Client: The target is an ATP-cone domain-containing protein from Candidatus Saccharibacteria.

Target sequence: MRKKNSENLPVTDKLIKKILKTECKIENIPELDAQTVEFIVKKVVAWAEKKTIVTQSEFDKKLANEVKKFNTDLGFMIEQRNKLV

Starting nanobody: QVQLVESGGGLVQAGGSLRLSCAASGRTFSIKVMGWFRQAPGKEREFVAAIYLEVGLTYYADSVKGRFTISRDNAKNTVYLQMNSLKPEDTAVYYCAASLNGYNYRRPGYYDYWGQGTQVTVSS

Backbone model:
Amino acid sequence: MRKKNSENLPVTDKLIKKILKTECKIENIPELDAQTVEFIVKKVVAWAEKKTIVTQSEFDKKLANEVKKFNTDLGFMIEQRNKLV
Amino acid sequence: QVQLVESGGGLVQAGGSLRLSCAASGRTFSIKVMGWFRQAPGKEREFVAAIYLEVGLTYYADSVKGRFTISRDNAKNTVYLQMNSLKPEDTAVYYCAASLNGYNYRRPGYYDYWGQGTQVTVSS
């Protein structure tokens, strides 16, 4: 039996919003506008819904690429957030 | 190296409409966001509207929401500000600005390039 749910983190609006809020706090910058966040959430959730399984690496890359459309530096930080510095 | 030139300002009666244009030239592919700001005599320069050029997402100051519309041309090097239902309090010099980073589109200090401004006067 495949343990799909325990290994396949659901890509949700709550998860994305938490990540964006946390990364802005780490960088000590204001949070993104709600309209910007909703645009990003919609794009990433729609992308994830087309996939059977989303790995952490794929998720981080997709989220980072969408954020870079609004702020290049923040997008880069999101891309690197799970890597040793 | 970006140059911004505004046009379309003038005198208009209250309730009227006016359309501003801002043409960008130079290294325009580097621009992430373009915005409009305005400054009335004796007041600080204030945010009016912005557009992220790649995605087309738009943002407005509360004072103009529902009355003003920012848009862009297909080449993404000219932006427009359609101003409807104009009020005397909209009287100001309107400035176009461009930002290469896009970090904080509401604050003038985050814009790298500025136009010379165009006067808008709304009479009673």
């Amino acid at each position: 039996m495949r343990k799909k749910n325990s290994e396949n983190l659901p890509v949700t609006d709550k998860l994305i919003k938490k990540i964006l809020k946390t990364e802005c706090k780490i960088e000590n910058i204001p949070e993104l506008d709600a309209q910007t966040v909703e645009f990003i959430v919609k794009k990433v959730v729609a992308w994830a819904e087309k996939k059977t399984i989303v790995t952490q690496s794929e998720f981080d890359k997709k989220l980072a690429n969408e954020v870079k459309k609004f702020n290049t530096d923040l997008g880069f930080m999101i891309e690197q957030r799970n890597k040793l510095v | 190296q970006v140059q911004l030139v505004e046009s379309g300002g003038g005198l208009v009666q209250a309730g009227g409409s006016l359309r501003l244009s801002c043409a960008a030239s130079g290294r325009t592919f580097s621009i992430k966001v373009m915005g409009w700001f305005r400054q009335a005599p004796g007041k600080e320069r204030e945010f009016v509207a912005a557009i992220y050029l790649e995605v087309g997402l738009t943002y407005y100051a509360d004072s103009v929401k529902g009355r003003f519309t920012i848009s862009r041309d297909n080449a993404k090097n000219t932006v427009y500000l359609q101003m409807n239902s104009l009020k005397p309090e909209d009287t100001a010099v309107y400035y176009c600005a461009a930002s290469l980073n896009g970090y904080n589109y509401r604050r003038p200090g985050y814009y790298d390039y500025w136009g010379q401004g165009t006067q808008v006067t709304v009479s009673s």

Consultant: All structures and outcomes here are model predictions, not laboratory measurements.

Client: Numbering sequentially along each chain, the first mutant is T58Y with G102L. In CDR2, T58's backbone hydrogen-bonds to target Q35; in CDR3, G102 grazes target F70. What happens?

Consultant: Predicted affinity decreases relative to the parent sequence, meaning the best design so far. No reliable pose emerges. Leucine may crowd the space beside F70, but either swap could be responsible.

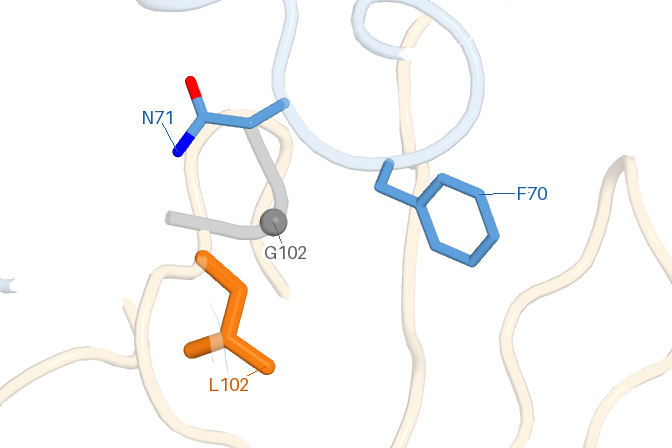
G102L near target F70 and N71, with the old side chain gray, the new one orange and target residues blue. Here and below, any dashes link polar atoms that lie close in one sampled model; a bond that most other predictions lack is treated as absent in the text.

Client: What about Y59R, N101R and G102F? Y59 lies against target D33 and Q35 and hydrogen-bonds to T36, while N101 hydrogen-bonds to target D73.

Consultant: The calculation strongly disfavors this mutant and cannot place it confidently. Losing tyrosine's packing or adding bulk at 102 might each contribute.

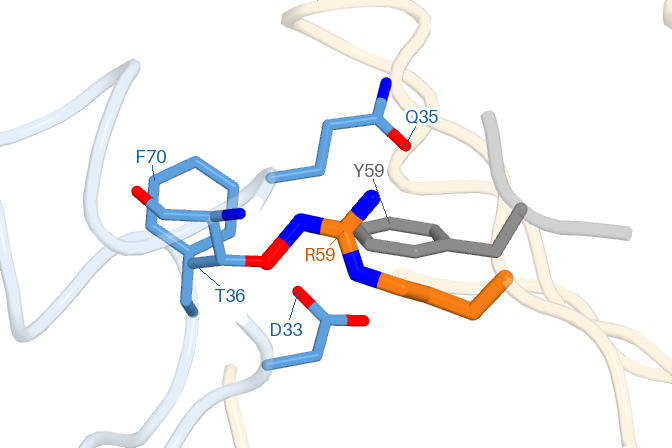
Y59R with target D33, Q35, T36 and F70.

Client: And Y59R with L57F and G102A? L57, in CDR2, rests on target Q35, F39 and F70.

Consultant: These swaps are predicted to diminish binding, again without a dependable pose. Every replacement of G102 shares that problem, hinting at limited room, though none comes alone.

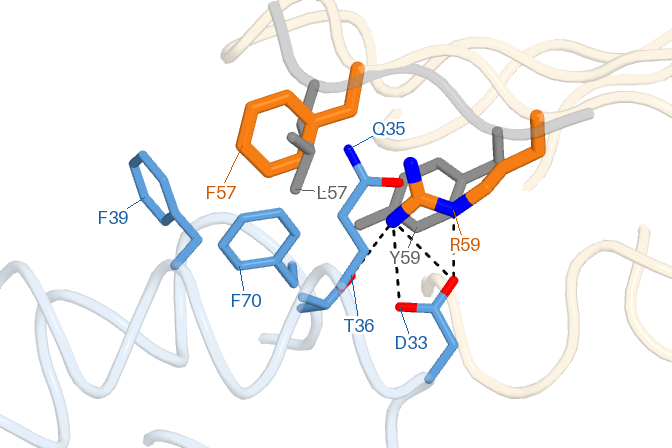
Y59R and L57F with target D33, Q35, T36, F39 and F70.

Client: How do Y52F and Y103G fare? Y52, in CDR2, contacts target F70; Y103, in CDR3, leans on target I29, P30 and N71.

Consultant: Predicted affinity increases, and this becomes the parent sequence. F52 keeps the F70 contact, and G103 forms a backbone-to-backbone hydrogen bond with F70. Binder N101 now packs against target T72, while L57 leaves Q35. Shedding the large ring at 103 probably lets CDR3 settle closer, though either swap may contribute.

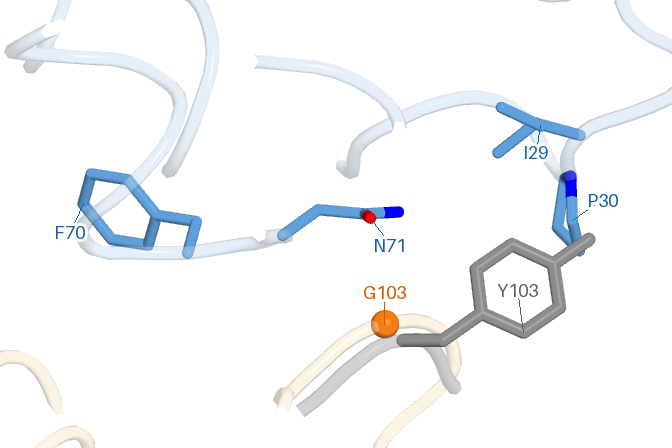
Y103G with target I29, P30, F70 and N71.

Client: What does G103L do, given glycine's backbone bond to target F70?

Consultant: It is disfavored by the calculation. Leucine touches target I29 and N71, and L57 regains Q35, but the F70 bond disappears, along with N101's packing and backbone bond to target T72. Like tyrosine, leucine seems to hold the loop away from its backbone partners.

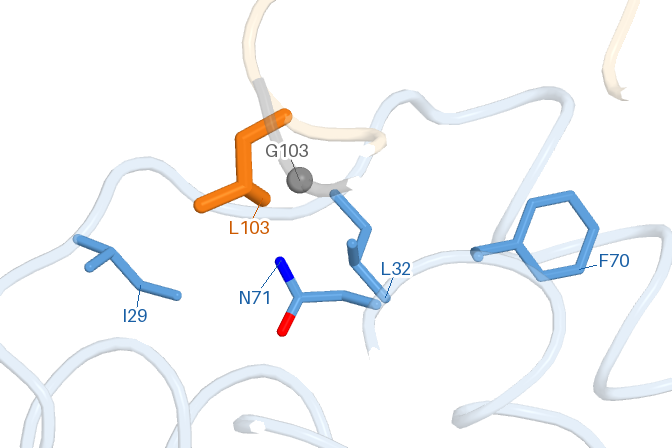
G103L with target I29, L32, F70 and N71.

Client: Next are L57Y, L100I and Y110L. L57 sits on target F39 and F70; in CDR3, L100 brushes target T72 and Y110 has no lasting contact.

Consultant: Together they are predicted to diminish binding. Y57 makes no stable contact, I100 and L110 engage no more than their predecessors, and N101 stops packing on T72. Losing leucine's nonpolar fit against the phenylalanines is a likely cause.

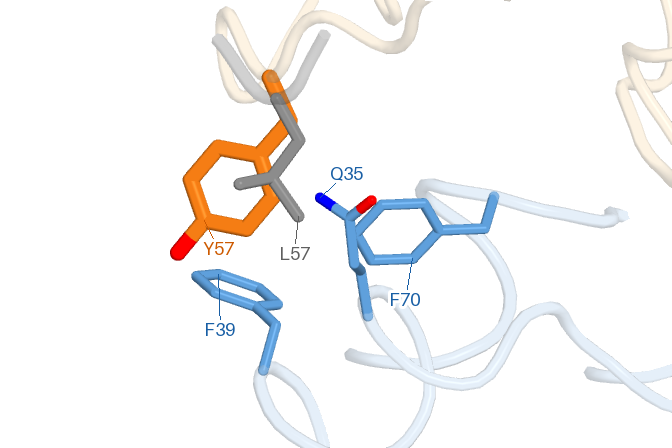
L57Y with target Q35, F39 and F70.

Client: And K32Q, in CDR1? The lysine hydrogen-bonds to target K68's backbone and lies along K69.

Consultant: Predicted affinity decreases. Glutamine keeps the K68 bond and adds one to target T72, but gives up the K69 packing. The contacts alone don't clearly explain why this trade loses.

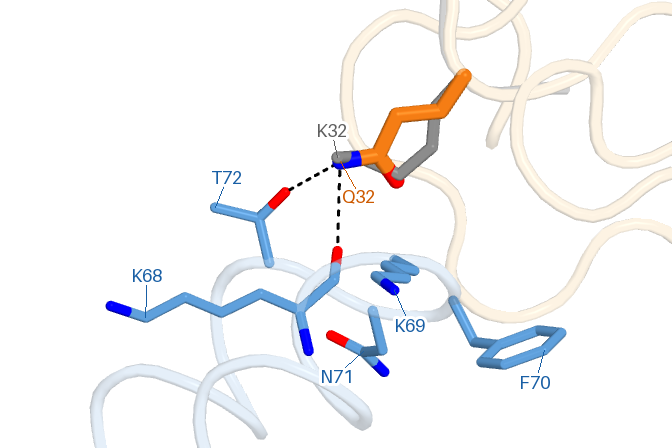
K32Q with target K68, K69, F70, N71 and T72.

Client: What of L57R with R106Y? L57 covers target F39 and F70, and R106, in CDR3, forms a salt bridge with target D33.

Consultant: Predicted affinity decreases sharply, and no convincing pose remains. Putting a charge against a nonpolar patch and removing a salt bridge are both plausible costs.

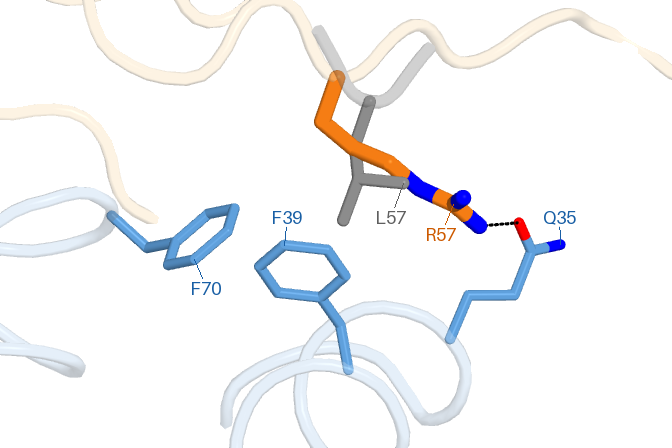
L57R with target Q35, F39 and F70.

Client: Consider K32Y, F52I and V55W. K32 contacts target K68 and K69, F52 meets target F70, and V55, in CDR2, nestles against target F39, K69 and F70.

Consultant: This mutant is heavily disfavored by the calculation, and its placement is uncertain. Tryptophan may be too large for valine's niche, and isoleucine lacks the aromatic ring, but the effects can't be separated.

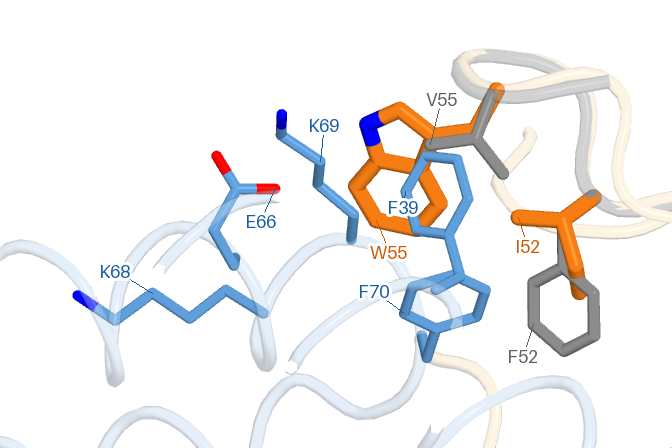
V55W and F52I, overlaid on the parent's pose, with target F39, E66, K68, K69 and F70.

Client: How about T58E with Y59R? T58's backbone bonds to target Q35, and Y59 touches target D33, Q35 and T36.

Consultant: The pair is predicted to diminish binding. R59 forms a salt bridge with D33 and keeps a hydrogen bond to T36, but tyrosine's packing is gone and E58 has no persistent contact. The new charge pair apparently fails to repay those losses.

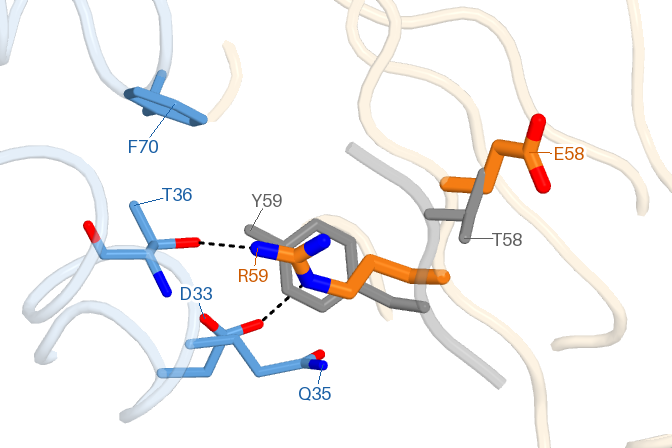
Y59R and T58E with target D33, Q35, T36 and F70.

Client: And K32L with N101R? K32 engages target K68 and K69, while N101 packs on target T72 and bonds to it backbone to backbone.

Consultant: Predicted affinity is essentially unchanged, so the parent sequence stays. L32 only skims K68, K69 and T72. R101 keeps the backbone pairing and gains another backbone hydrogen bond to T72, possibly offsetting the loss at 32.

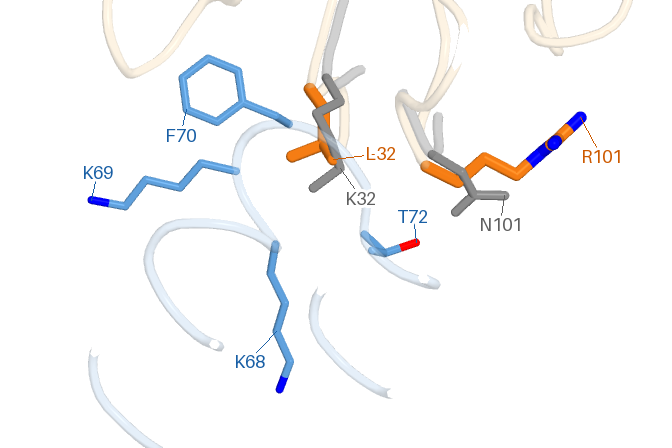
N101R and K32L with target K68, K69, F70 and T72.

Client: What does N104D do? This CDR3 asparagine only lightly touches target P30.

Consultant: It is predicted to boost binding and joins the parent sequence. Aspartate touches P30 just as lightly, so contacts don't explain the gain. The charge might influence the loop's shape.

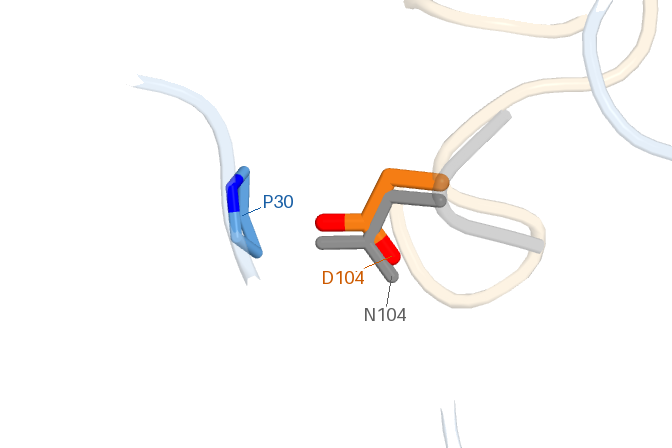
N104D with target P30.

Client: And F52Y, where the phenylalanine rests on target F70?

Consultant: The calculation disfavors it. Tyrosine still meets F70, so its hydroxyl may be unwelcome in these nonpolar surroundings. That suggests Y52F contributes to the earlier gain.

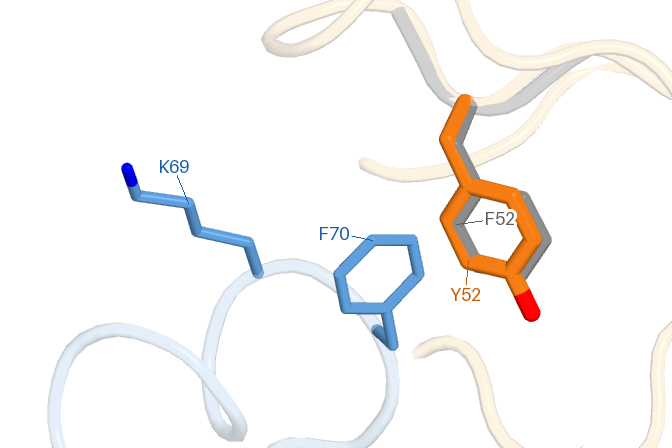
F52Y with target K69 and F70.

Client: What about V33A, Y105H and G109E? Binder V33, in CDR1, and G109, in CDR3, have no stable target contact; Y105 packs against and hydrogen-bonds to target D33.

Consultant: This mutant is favored by the calculation, and all its swaps enter the parent sequence. H105 keeps the packing without the hydrogen bond, while A33 and E109 stay off the target. The contacts offer no explanation, and no single swap can take credit.

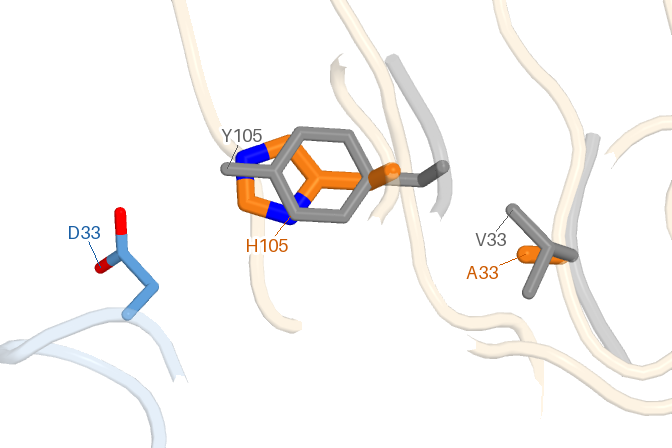
Y105H and V33A with target D33.

Client: How do G103D and H105Y fare? G103 bonds to target F70's backbone, and H105 lies against target D33.

Consultant: They are predicted to diminish binding greatly. Y105 restores the hydrogen bond to D33, but D103 trades the F70 bond for one to target N71 and sits near target D73, also negative. N101 loses its T72 packing too. Charge repulsion and a displaced loop are the likely costs.

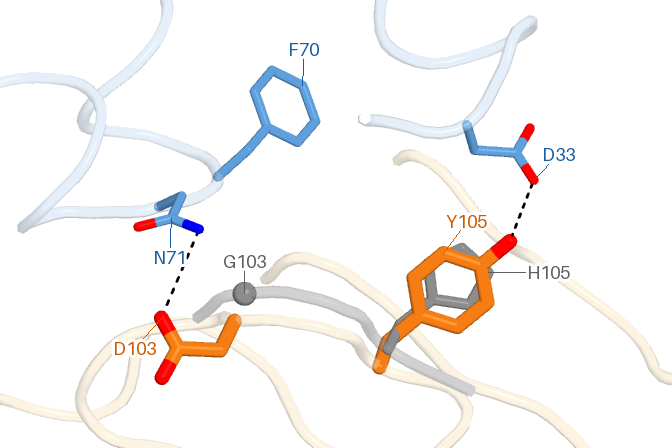
G103D and H105Y with target D33, F70 and N71.

Client: And K32D, G103A and R107A? K32 contacts target K68 and K69, G103 pairs with target F70, and R107, in CDR3, grazes target P30.

Consultant: Predicted affinity decreases steeply, with no trustworthy pose. Even a methyl group at 103 may obstruct the backbone's approach, though the charge reversal at 32 or the lost arginine could also matter.

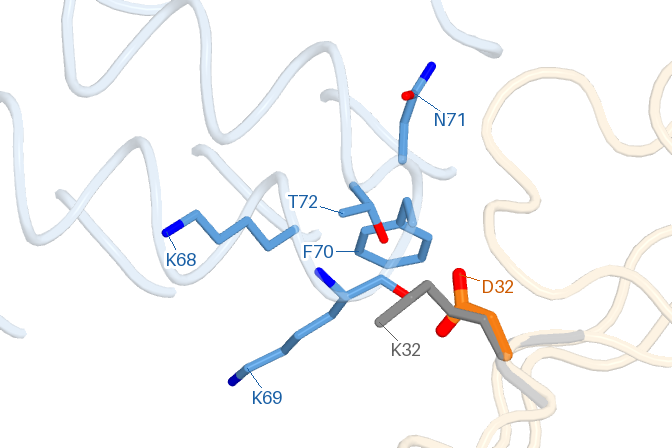
K32D, overlaid on the parent's pose, with target K68, K69, F70, N71 and T72.

Client: Which design comes out best overall?

Consultant: The one carrying V33A, Y52F, Y103G, N104D, Y105H and G109E. It is strongly favored over the start by the calculation, with a confidently modelled interface.

Final sequence: QVQLVESGGGLVQAGGSLRLSCAASGRTFSIKAMGWFRQAPGKEREFVAAIFLEVGLTYYADSVKGRFTISRDNAKNTVYLQMNSLKPEDTAVYYCAASLNGGDHRRPEYYDYWGQGTQVTVSS

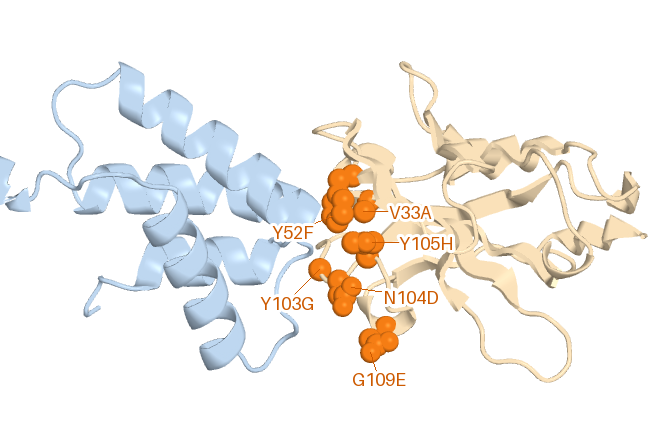
The final complex, with the target pale blue, the binder pale orange and side chains that differ from the start as orange spheres.

Client: So what does this target want from a binder?

Consultant: The predictions favor nonpolar cover for target F39 and F70: phenylalanine at binder position 52, compact valine at 55 and leucine at 57. They also favor a close backbone approach, with glycine at 103 bonding to target F70 and residue 101 pairing with target T72.

Around that core, binder K32 and E54 lie along target K69, and K32 bonds to K68's backbone, though leucine at 32 is tolerated alongside R101. Binder T58 and Y59 hold target Q35 and T36, while Y59 and H105 pack on target D33. Aspartate is preferred to asparagine at 104, for unclear reasons.

The predictions argue against a side chain at 103, especially an acidic one near target D73, and against a hydroxyl on the ring at 52. Less certainly, since those swaps come in groups, they discourage enlarging G102, putting bulk at 55, bulk or charge at 57, and trading Y59 for arginine.